Student: This site looks chemically awkward. Positively charged arginines sit close to acidic side chains, with prolines and a little greasy surface between them, so a binder has to match charges and still find something to rest against. The target is a DsrE family protein from Pseudonocardia, and the binder is a nanobody.

Target sequence: MSSDRPVRVVVQHDTIDRDAVRAVTNLLRALPGARVRLVLHGPAVLTSRADLTELDDLPPEAEVVACRTALRDRGIDPADLRPDVGTVPSGVAEVVQLQHDGWSYLRV

Starting nanobody: QVQLQESGGGLVQAGGSLRLSCAASGSEYKLFAMGWYRQAPGKEREFVAGISLRGITDYADSVKGRFTISRDNDTVYLQMNSLKPEDTAVYYCAADEEAPYWESGALAYWGQGTQVTVSS

Predicted complex (target, then binder):
């Protein structure tokens, strides 16, 4: 197989649940080697808190970022975030920019 | 205002090893990406290695298998083994709050650089 670029997927998620982790797990099982970025919007940014468990089983090869606007709107202190969750200034802008850069989009 | 401070450069014989360190300070949010670039005299700056918050690594083909990047919070390390004279360069720490396209070199924050010299 020649050096194909890996499939790149941005996953948009805005609910407080484990559905995104399940979807990313299933995606990576089906498309091994895919690059995945989970973008947490709205209420879902609550799951980026270190004291919550919804992200515990996120596959280690997936990246996860939380929308800073949503974090500020909910009064979530950056110090309280899980150490492995990144942030972006605007979650919607991140999703748009990644699609512009050729990433496939998935909403769960 | 994020500041990056490199250390660990120096002179080493070919075949030897060096370990570079870079500490970041001043970031309000965790730095999503940290990495290393290098520039030899008369050449363009090139990507060496990068690492994300979740430990996902990327390497330039020229260093793969010889260099290992690792990270502890906002401190990044580059273990350089089996050094060759061609590895002689100023090594720059770079970081970004967002994931970069490593090849572009368009990261937001840069260190001052540390010299690595590999003699034969």
């Amino acid at each position: 197989m020649s050096s194909d670029r890996p499939v790149r997927v941005v996953v948009q998620h805005d609910t407080i649940d484990r559905d995104a982790v399940r979807a990313v797990t299933n995606l990576l099982r089906a498309l091994p080697g895919a690059r995945v970025r989970l973008v947490l919007h709205g209420p879902a940014v609550l799951t980026s808190r270190a004291d919550l468990t919804e992200l515990d089983d996120l596959p280690p090869e997936a990246e996860v970022v939380a929308c800073r606007t949503a974090l500020r709107d909910r009064g979530i202190d950056p110090a309280d975030l899980r150490p492995d969750v990144g942030t972006v200034p605007s979650g919607v802008a991140e999703v748009v920019q990644l699609q512009h850069d050729g990433w496939s989009y998935l909403r769960v | 205002q994020v500041q990056l401070q490199e250390s660990g450069g120096g002179l080493v014989q070919a075949g030897g090893s060096l370990r570079l360190s870079c500490a970041a300070s001043g970031s309000e949010y965790k730095l999503f990406a940290m990495g290393w670039y290098r520039q030899a005299p008369g050449k363009e700056r090139e990507f060496v290695a990068g690492i994300s918050l979740r430990g996902i690594t990327d390497y330039a083909d020229s260093v793969k298998g010889r260099f290992t990047i690792s990270r502890d919070n906002d401190t990044v390390y580059l273990q350089m083994n089996s050094l060759k004279p061609e590895d002689t360069a100023v090594y720059y720490c770079a970081a970004d709050e967002e994931a970069p396209y490593w090849e572009s070199g368009a990261l937001a924050y840069w260190g001052q650089g540390t010299q690595v010299t590999v003699s034969s």

Tutor: Number both chains straight along those sequences. Everything we discuss, structures and outcomes alike, is computed: binding effects are predicted by scoring modelled complexes, not measured, so whether any design truly binds is unknown. The starting design is our first baseline.

Student: Step 1 combines p.Lys30Tyr and p.Phe32Tyr in CDR1 with p.Ile56His in CDR2. What happens?

Tutor: Computed binding goes down sharply, so the baseline stays. Before the change, binder Phe32 lies against target Glu63 and Val65, Ile56 against Glu61 and Glu63, and Lys30 only grazes Pro83. The variant has no reliably modelled placement, so its new contacts are unknown. One possible factor is that Tyr32 brings a polar hydroxyl towards nonpolar Val65, but the three replacements are not separated.

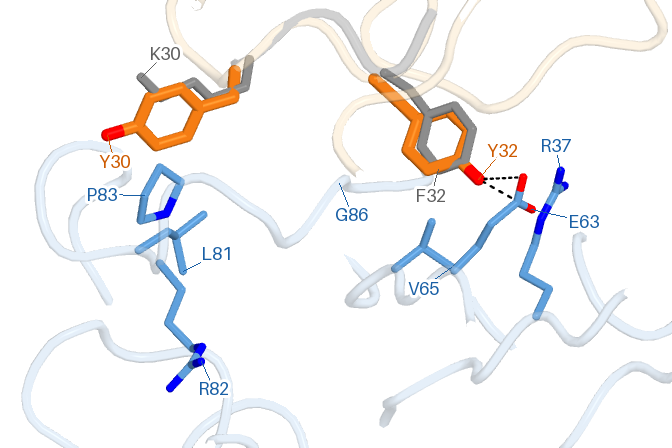
Close-up of p.Phe32Tyr and p.Lys30Tyr, with the old side chains in gray, the new ones in orange and target residues, including Glu63, Val65 and Pro83, in blue. These views use one predicted model apiece and draw its polar contacts as dashes; the discussion ignores those that don't recur across predictions.

Student: Step 2 replaces three other residues: p.Arg54Met in CDR2, and p.Glu98Ala and p.Tyr101Asn in CDR3.

Tutor: This is a poorer predicted binder, and the baseline is kept. Arg54 does a lot in the model: its side chain hydrogen-bonds to the backbone of target Leu58, Pro59 and Ala62, and it forms a salt bridge with Asp84. Glu98 rests on Pro89, though near the like-charged Glu94, while Tyr101 has no steady contact. The variant's interface is not modelled with confidence. Met54 is uncharged and cannot pair with Asp84, which may contribute.

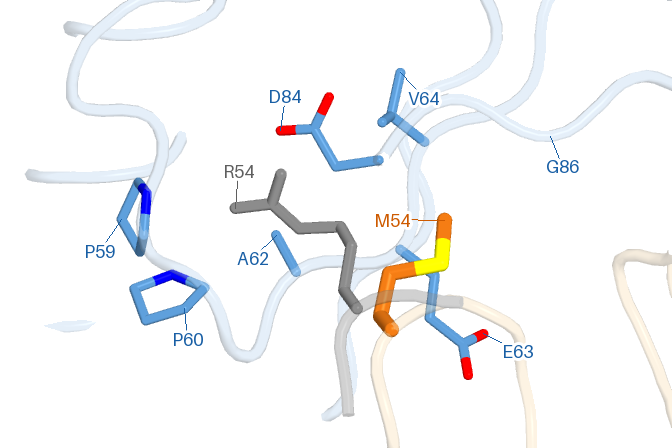
Close-up of p.Arg54Met, with target residues including Pro59, Ala62, Glu63 and Asp84.

Student: Step 3 makes p.Ser52Leu, p.Ile56Arg and p.Asp58Glu in CDR2, plus p.Ala99Ile in CDR3.

Tutor: The modelled interaction gets stronger, and all four replacements enter the new baseline. Ser52's hydrogen bond to target Glu63 gives way to Leu52 lying against that residue. Arg56 leaves Glu61 and Glu63 for Arg35, despite their like charges, and Glu58 loses Asp58's salt bridge with Arg35. Ile99 now covers Arg37 and Glu63, where Ala99 only brushed Arg37. The larger side chain at 99 plausibly helps, but the step doesn't isolate it.

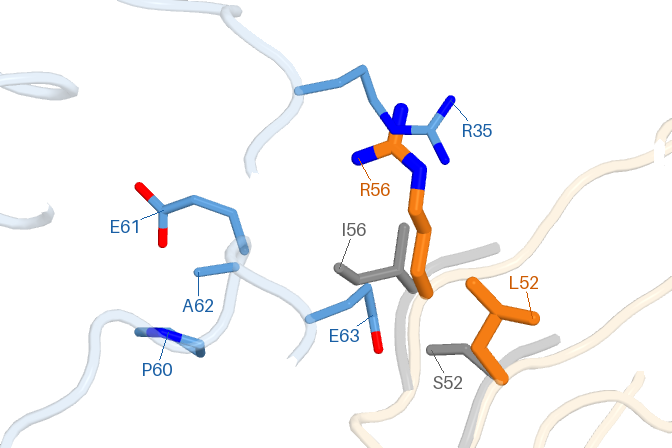
Close-up of p.Ile56Arg and p.Ser52Leu, with target residues including Arg35, Glu61 and Glu63.

Student: From that baseline, step 4 tries p.Tyr29Glu in CDR1, p.Leu53Phe and p.Arg56Phe in CDR2, and p.Ile99Val in CDR3.

Tutor: It is a much poorer predicted binder, so the step 3 design remains the baseline. There, Tyr29 lies against target Arg68, Pro78, Leu81 and Thr87, Leu53 against Asp84, Arg56 against Arg35, and Ile99 against Arg37 and Glu63. None of the new contacts can be read reliably. Glu29 lacks the aromatic ring that meets Pro78, a likely cost, though any of the four could matter.

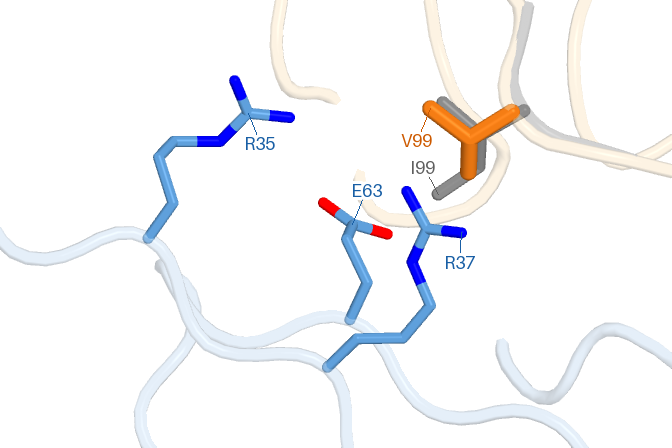
Close-up of p.Ile99Val, with the variant laid onto the earlier design's pose beside target Arg35, Arg37 and Glu63.

Student: Step 5 pairs p.Leu52His and p.Arg54Gln in CDR2 with p.Glu97Gln in CDR3. Two of those keep a polar side chain.

Tutor: Polar, but no longer charged. Computed binding drops a long way, and the baseline does not move. Arg54 had its salt bridge with target Asp84, Glu97 had one with Arg68, and Leu52 rested on Glu63. The variant gives no trustworthy interface. Gln cannot form either salt bridge, which probably matters, although His52 is also in the mix.

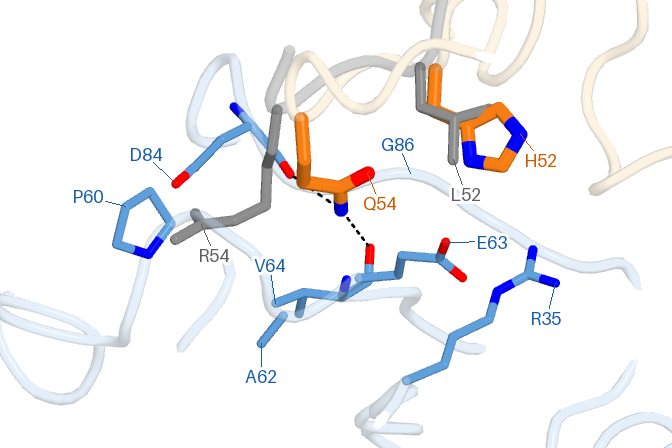
Close-up of p.Arg54Gln and p.Leu52His, with target residues including Ala62, Glu63 and Asp84.

Student: Step 6 has p.Phe32Ile in CDR1, p.Arg54Ser and p.Arg56Pro in CDR2, and p.Ile99Val in CDR3.

Tutor: The modelled interaction gets much weaker, and these replacements are dropped. In the baseline, Phe32 touches target Glu63, Val65 and Gly86, Arg54 holds the Leu58 to Ala62 backbone and Asp84, Arg56 lies along Arg35, and Ile99 covers Arg37 and Glu63. The model does not settle on a placement for the variant. Ser54 is short and uncharged, so losing the pairing with Asp84 is a reasonable suspect, not a proven cause.

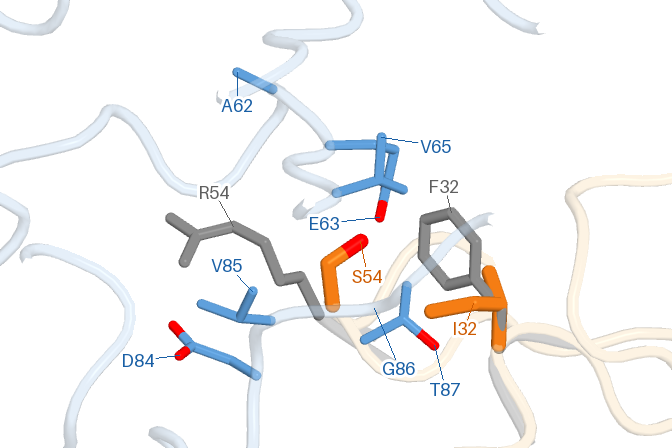
Close-up of p.Arg54Ser and p.Phe32Ile, with the variant laid onto the earlier design's pose near target residues including Glu63, Val65 and Asp84.

Student: Step 7 is gentler on charge: p.Lys30Arg in CDR1, with p.Glu98Asp and p.Ile99Ala in CDR3.

Tutor: Computed binding is essentially unchanged, so the baseline stays. Arg30 rests on target Pro83 just as Lys30 did. Asp98 gives up Pro89 for light contact with Thr87 and Val88, and Ala99 only skims Arg37. Meanwhile, the unchanged Phe32 gains contact with Arg37. Small losses and gains may offset each other.

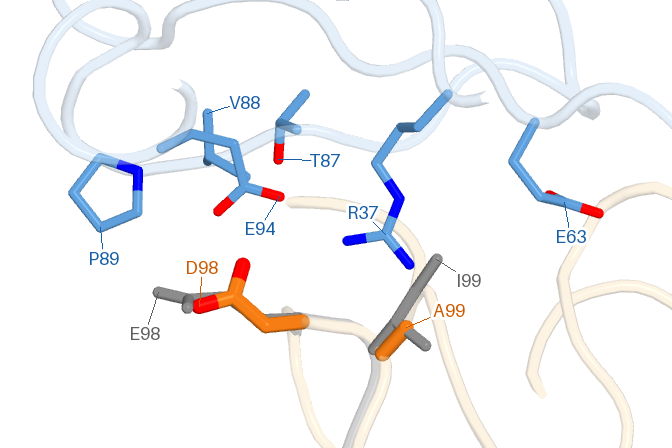
Close-up of p.Glu98Asp and p.Ile99Ala, with target residues including Arg37, Glu63, Pro89 and Glu94.

Student: Step 8 enlarges two side chains, p.Tyr29Trp and p.Leu52Phe, and shrinks two, p.Arg56Ser and p.Tyr101Asn.

Tutor: It is a poorer predicted binder, and the baseline is retained. Yet the contacts look rich: Trp29 keeps Tyr29's neighbors and adds target Leu71, Phe52 reaches Arg37 as well as Glu63, and Ser56 hydrogen-bonds to Glu63 and to the backbone of Glu61. On the other side, Tyr101's hydrogen bond to the target's Asp101 is gone, and Ile99 no longer rests on Glu63. The contacts don't clearly explain the drop.

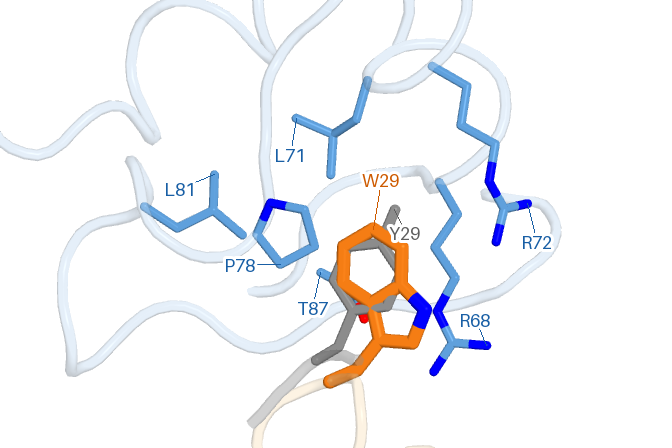
Close-up of p.Tyr29Trp, with target residues including Arg68, Leu71, Pro78 and Thr87.

Student: Step 9 brings back p.Lys30Arg and p.Ile99Ala, this time with p.Glu97Leu.

Tutor: Computed binding goes up, and all three replacements join the baseline. That is surprising on contacts alone: Leu97 loses the salt bridge with target Arg68 and merely grazes it and Thr87, while Ala99 touches Arg37 only lightly. Arg30 still rests on Pro83, and Leu53 gains contact with Val85. These changes don't account for the gain.

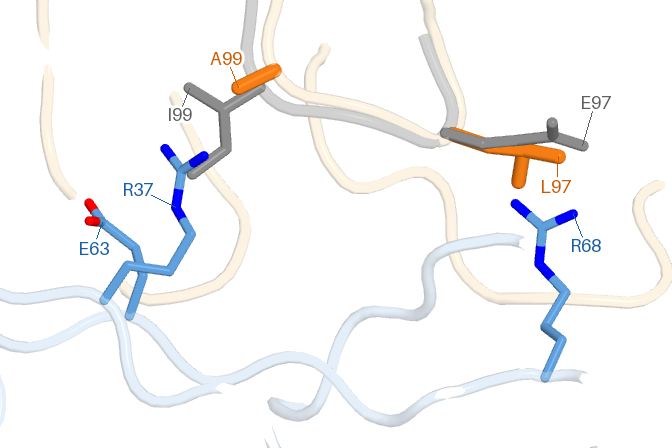
Close-up of p.Glu97Leu and p.Ile99Ala, with target Arg37, Glu63 and Arg68.

Student: Step 10 starts there and makes p.Tyr29Lys, p.Arg54Ile, p.Arg56Asn and p.Ala99Gln.

Tutor: The modelled interaction gets far weaker, and the step 9 design stays as the baseline. Tyr29 and Arg54 had their usual contacts, and Arg56 now also had a salt bridge with target Glu63. No dependable interface emerges for the variant. Ile54 can neither pair with Asp84 nor hydrogen-bond through its side chain, which probably hurts, but the blame can't be divided among the four.

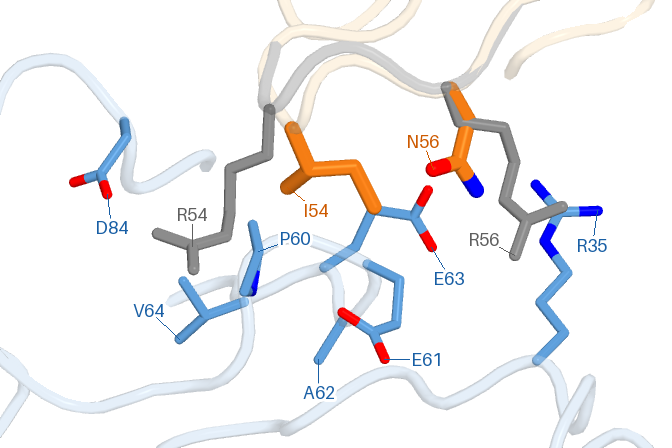
Close-up of p.Arg54Ile and p.Arg56Asn, with the variant laid onto the earlier design's pose near target residues including Arg35, Glu63 and Asp84.

Student: Step 11 uses p.Arg30Leu, p.Phe32Ile, p.Leu53Ile and p.Arg54Glu.

Tutor: That is a far poorer predicted binder, and nothing is carried forward. Arg30 rested on target Pro83, Phe32 on Glu63, Val65 and Gly86, and Leu53 on Asp84 and Val85. Where the new side chains go is uncertain. Glu54 would put a negative charge where Arg54 paired with negative Asp84, so repulsion is a likely contributor.

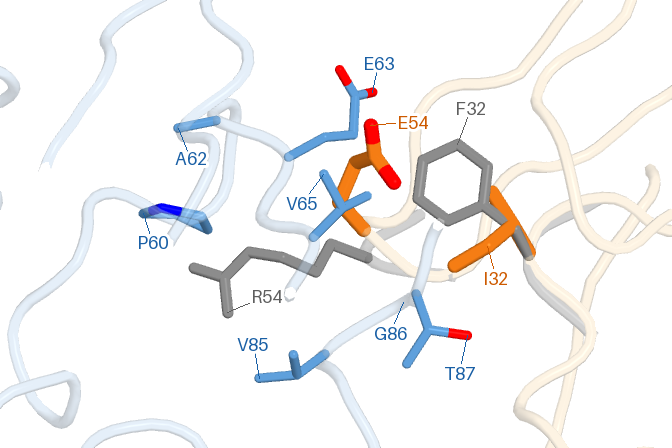
Close-up of p.Arg54Glu and p.Phe32Ile, with the variant laid onto the earlier design's pose near target residues including Ala62, Glu63 and Val65.

Student: Step 12 joins p.Phe32Leu, p.Arg56Asp and p.Leu97Trp.

Tutor: Computed binding falls heavily, and the baseline holds. Phe32 still had its contacts with target Glu63, Val65 and Gly86, Arg56 its salt bridge with Glu63, and Leu97 its light touch on Arg68 and Thr87. The variant's pose is too uncertain to interpret. Asp56 carries the wrong charge to pair with Glu63, one plausible cost among three replacements.

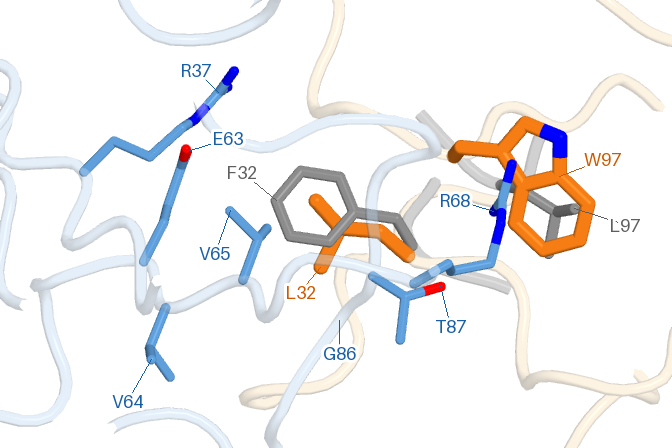
Close-up of p.Phe32Leu and p.Leu97Trp, with target residues including Glu63, Val65, Arg68 and Thr87.

Student: Step 13 takes p.Tyr29Leu, p.Arg56Tyr and p.Leu97Gln together.

Tutor: The modelled interaction weakens greatly, leaving the baseline as it was. Tyr29 had been lying against target Arg68, Pro78, Leu81 and Thr87, and Arg56 had been paired with Glu63. Again, the replacements have no clear modelled contacts. Leu29 is nonpolar but has no aromatic ring, so greasiness alone may not replace Tyr29.

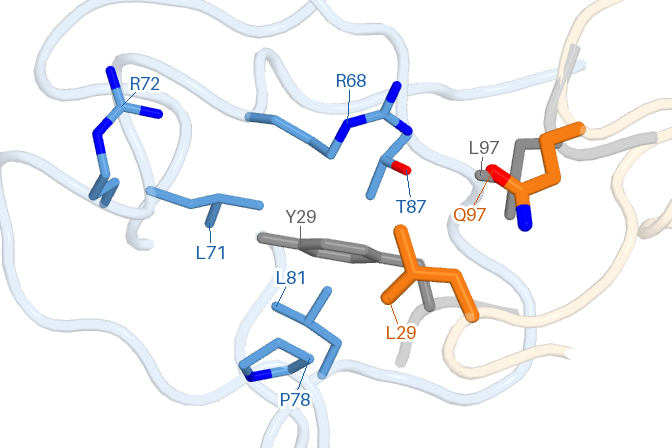
Close-up of p.Tyr29Leu and p.Leu97Gln, with target residues including Arg68, Pro78, Leu81 and Thr87.

Student: Step 14 has p.Phe32Ala, p.Leu97Glu and p.Ala99Ile, so two positions return to earlier residues.

Tutor: It is a better predicted binder and becomes the baseline. Ala32 has no steady contact, so Phe32's contacts are lost. Glu97 regains its salt bridge with target Arg68, and Ile99 again covers Arg37 and Glu63. Arg30 now hydrogen-bonds to the backbone of Leu81, and binder Tyr101 to Trp103. Restored charge pairing may help. Compared with the step 3 design, the net difference is just Arg30 and Ala32, whose separate effects remain unknown.

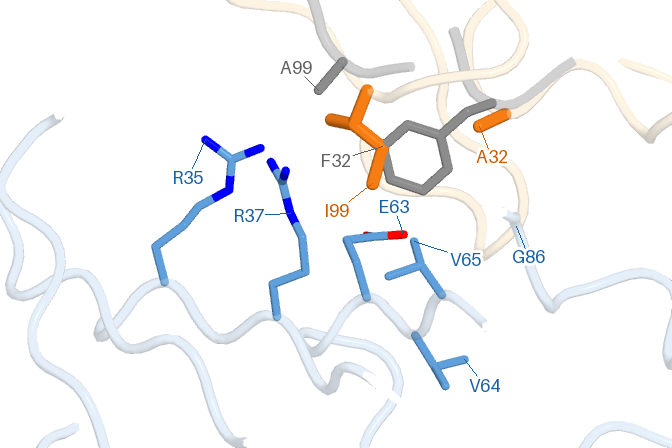
Close-up of p.Phe32Ala and p.Ala99Ile, with target residues including Arg37, Glu63 and Val65.

Student: Step 15 tests p.Arg30Lys, p.Leu53Ala and p.Ile99Leu.

Tutor: Computed binding goes down severely, so Arg30, Leu53 and Ile99 stay in the baseline. Arg30 hydrogen-bonds to the backbone of target Pro78 and Leu81 and rests on Pro83, Leu53 lies against Asp84, and Ile99 against Arg37 and Glu63. The variant's contacts cannot be trusted. Ala53 simply offers less surface, a possible part of the loss.

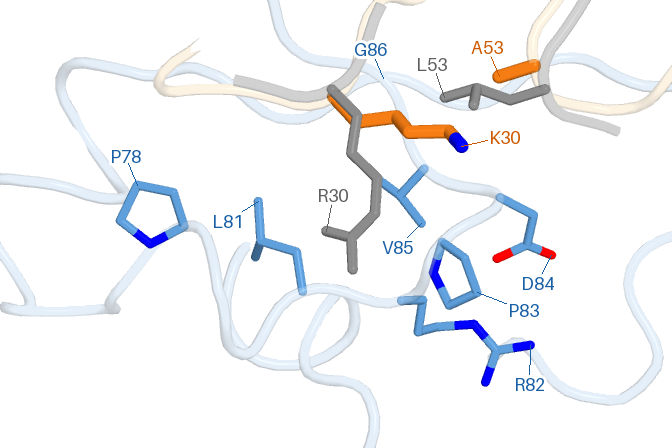
Close-up of p.Arg30Lys and p.Leu53Ala, with target residues including Pro78, Leu81, Pro83 and Asp84.

Student: Step 16 is p.Glu28Ile, p.Leu52Ile, p.Ile99Val and p.Tyr101Phe.

Tutor: It is a much poorer predicted binder, and the baseline stands. Here the new contacts are visible: Ile28 gains target Pro78, Ile52 keeps Glu63, and Val99 keeps Arg37 but loses Glu63. Phe101 loses Tyr101's hydrogen bonds to the target's Asp101 and Trp103, and only brushes Arg8. Phe has no hydroxyl, which fits that loss, though four replacements came together.

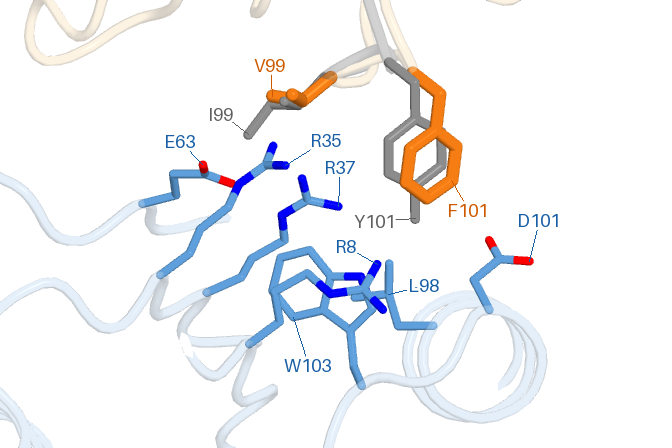
Close-up of p.Ile99Val and p.Tyr101Phe, with target residues including Arg37, Glu63, Asp101 and Trp103.

Student: So which design comes out best overall?

Tutor: The step 14 design, a far better predicted binder than the start. It differs by Arg30, Ala32, Leu52, Arg56, Glu58 and Ile99.

Best design: QVQLQESGGGLVQAGGSLRLSCAASGSEYRLAAMGWYRQAPGKEREFVAGILLRGRTEYADSVKGRFTISRDNDTVYLQMNSLKPEDTAVYYCAADEEIPYWESGALAYWGQGTQVTVSS

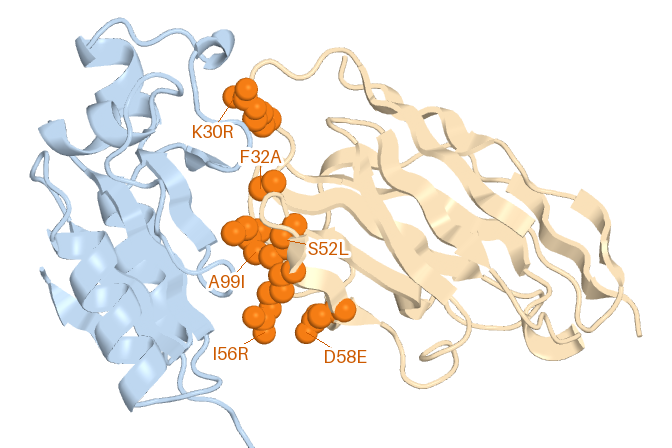
The whole final complex, with the target in pale blue, the binder in pale orange and the side chains that differ from the start as orange spheres.

Student: What does this target want from a binder, then?

Tutor: The predictions most consistently favor a long, positive side chain at 54: Arg reaches both the Leu58 to Ala62 backbone and Asp84, and every bundle replacing it, whether with a nonpolar, neutral polar or acidic residue, does worse. They also favor keeping aromatic Tyr29 against Arg68 and Pro78, Leu53 beside Asp84, and Tyr101 with its hydroxyl near Asp101 and Trp103.

At 52, nonpolar Leu suits the surface by Glu63. At 56, Arg is the only replacement carried forward, and at 30, Arg is favored beside Pro83. Ile99 fits Arg37 and Glu63 well, but Ala99 also appears in an improved design, so that preference depends on context. So does Glu97: it pairs with Arg68, yet Leu97 was once accepted. Phe32 seems dispensable, since Ala32 sits in the best design.

What to avoid, above all, is removing or reversing the charge at 54. Hold the rest more loosely, because replacements always came in groups, and a richer set of contacts did not always mean stronger predicted binding.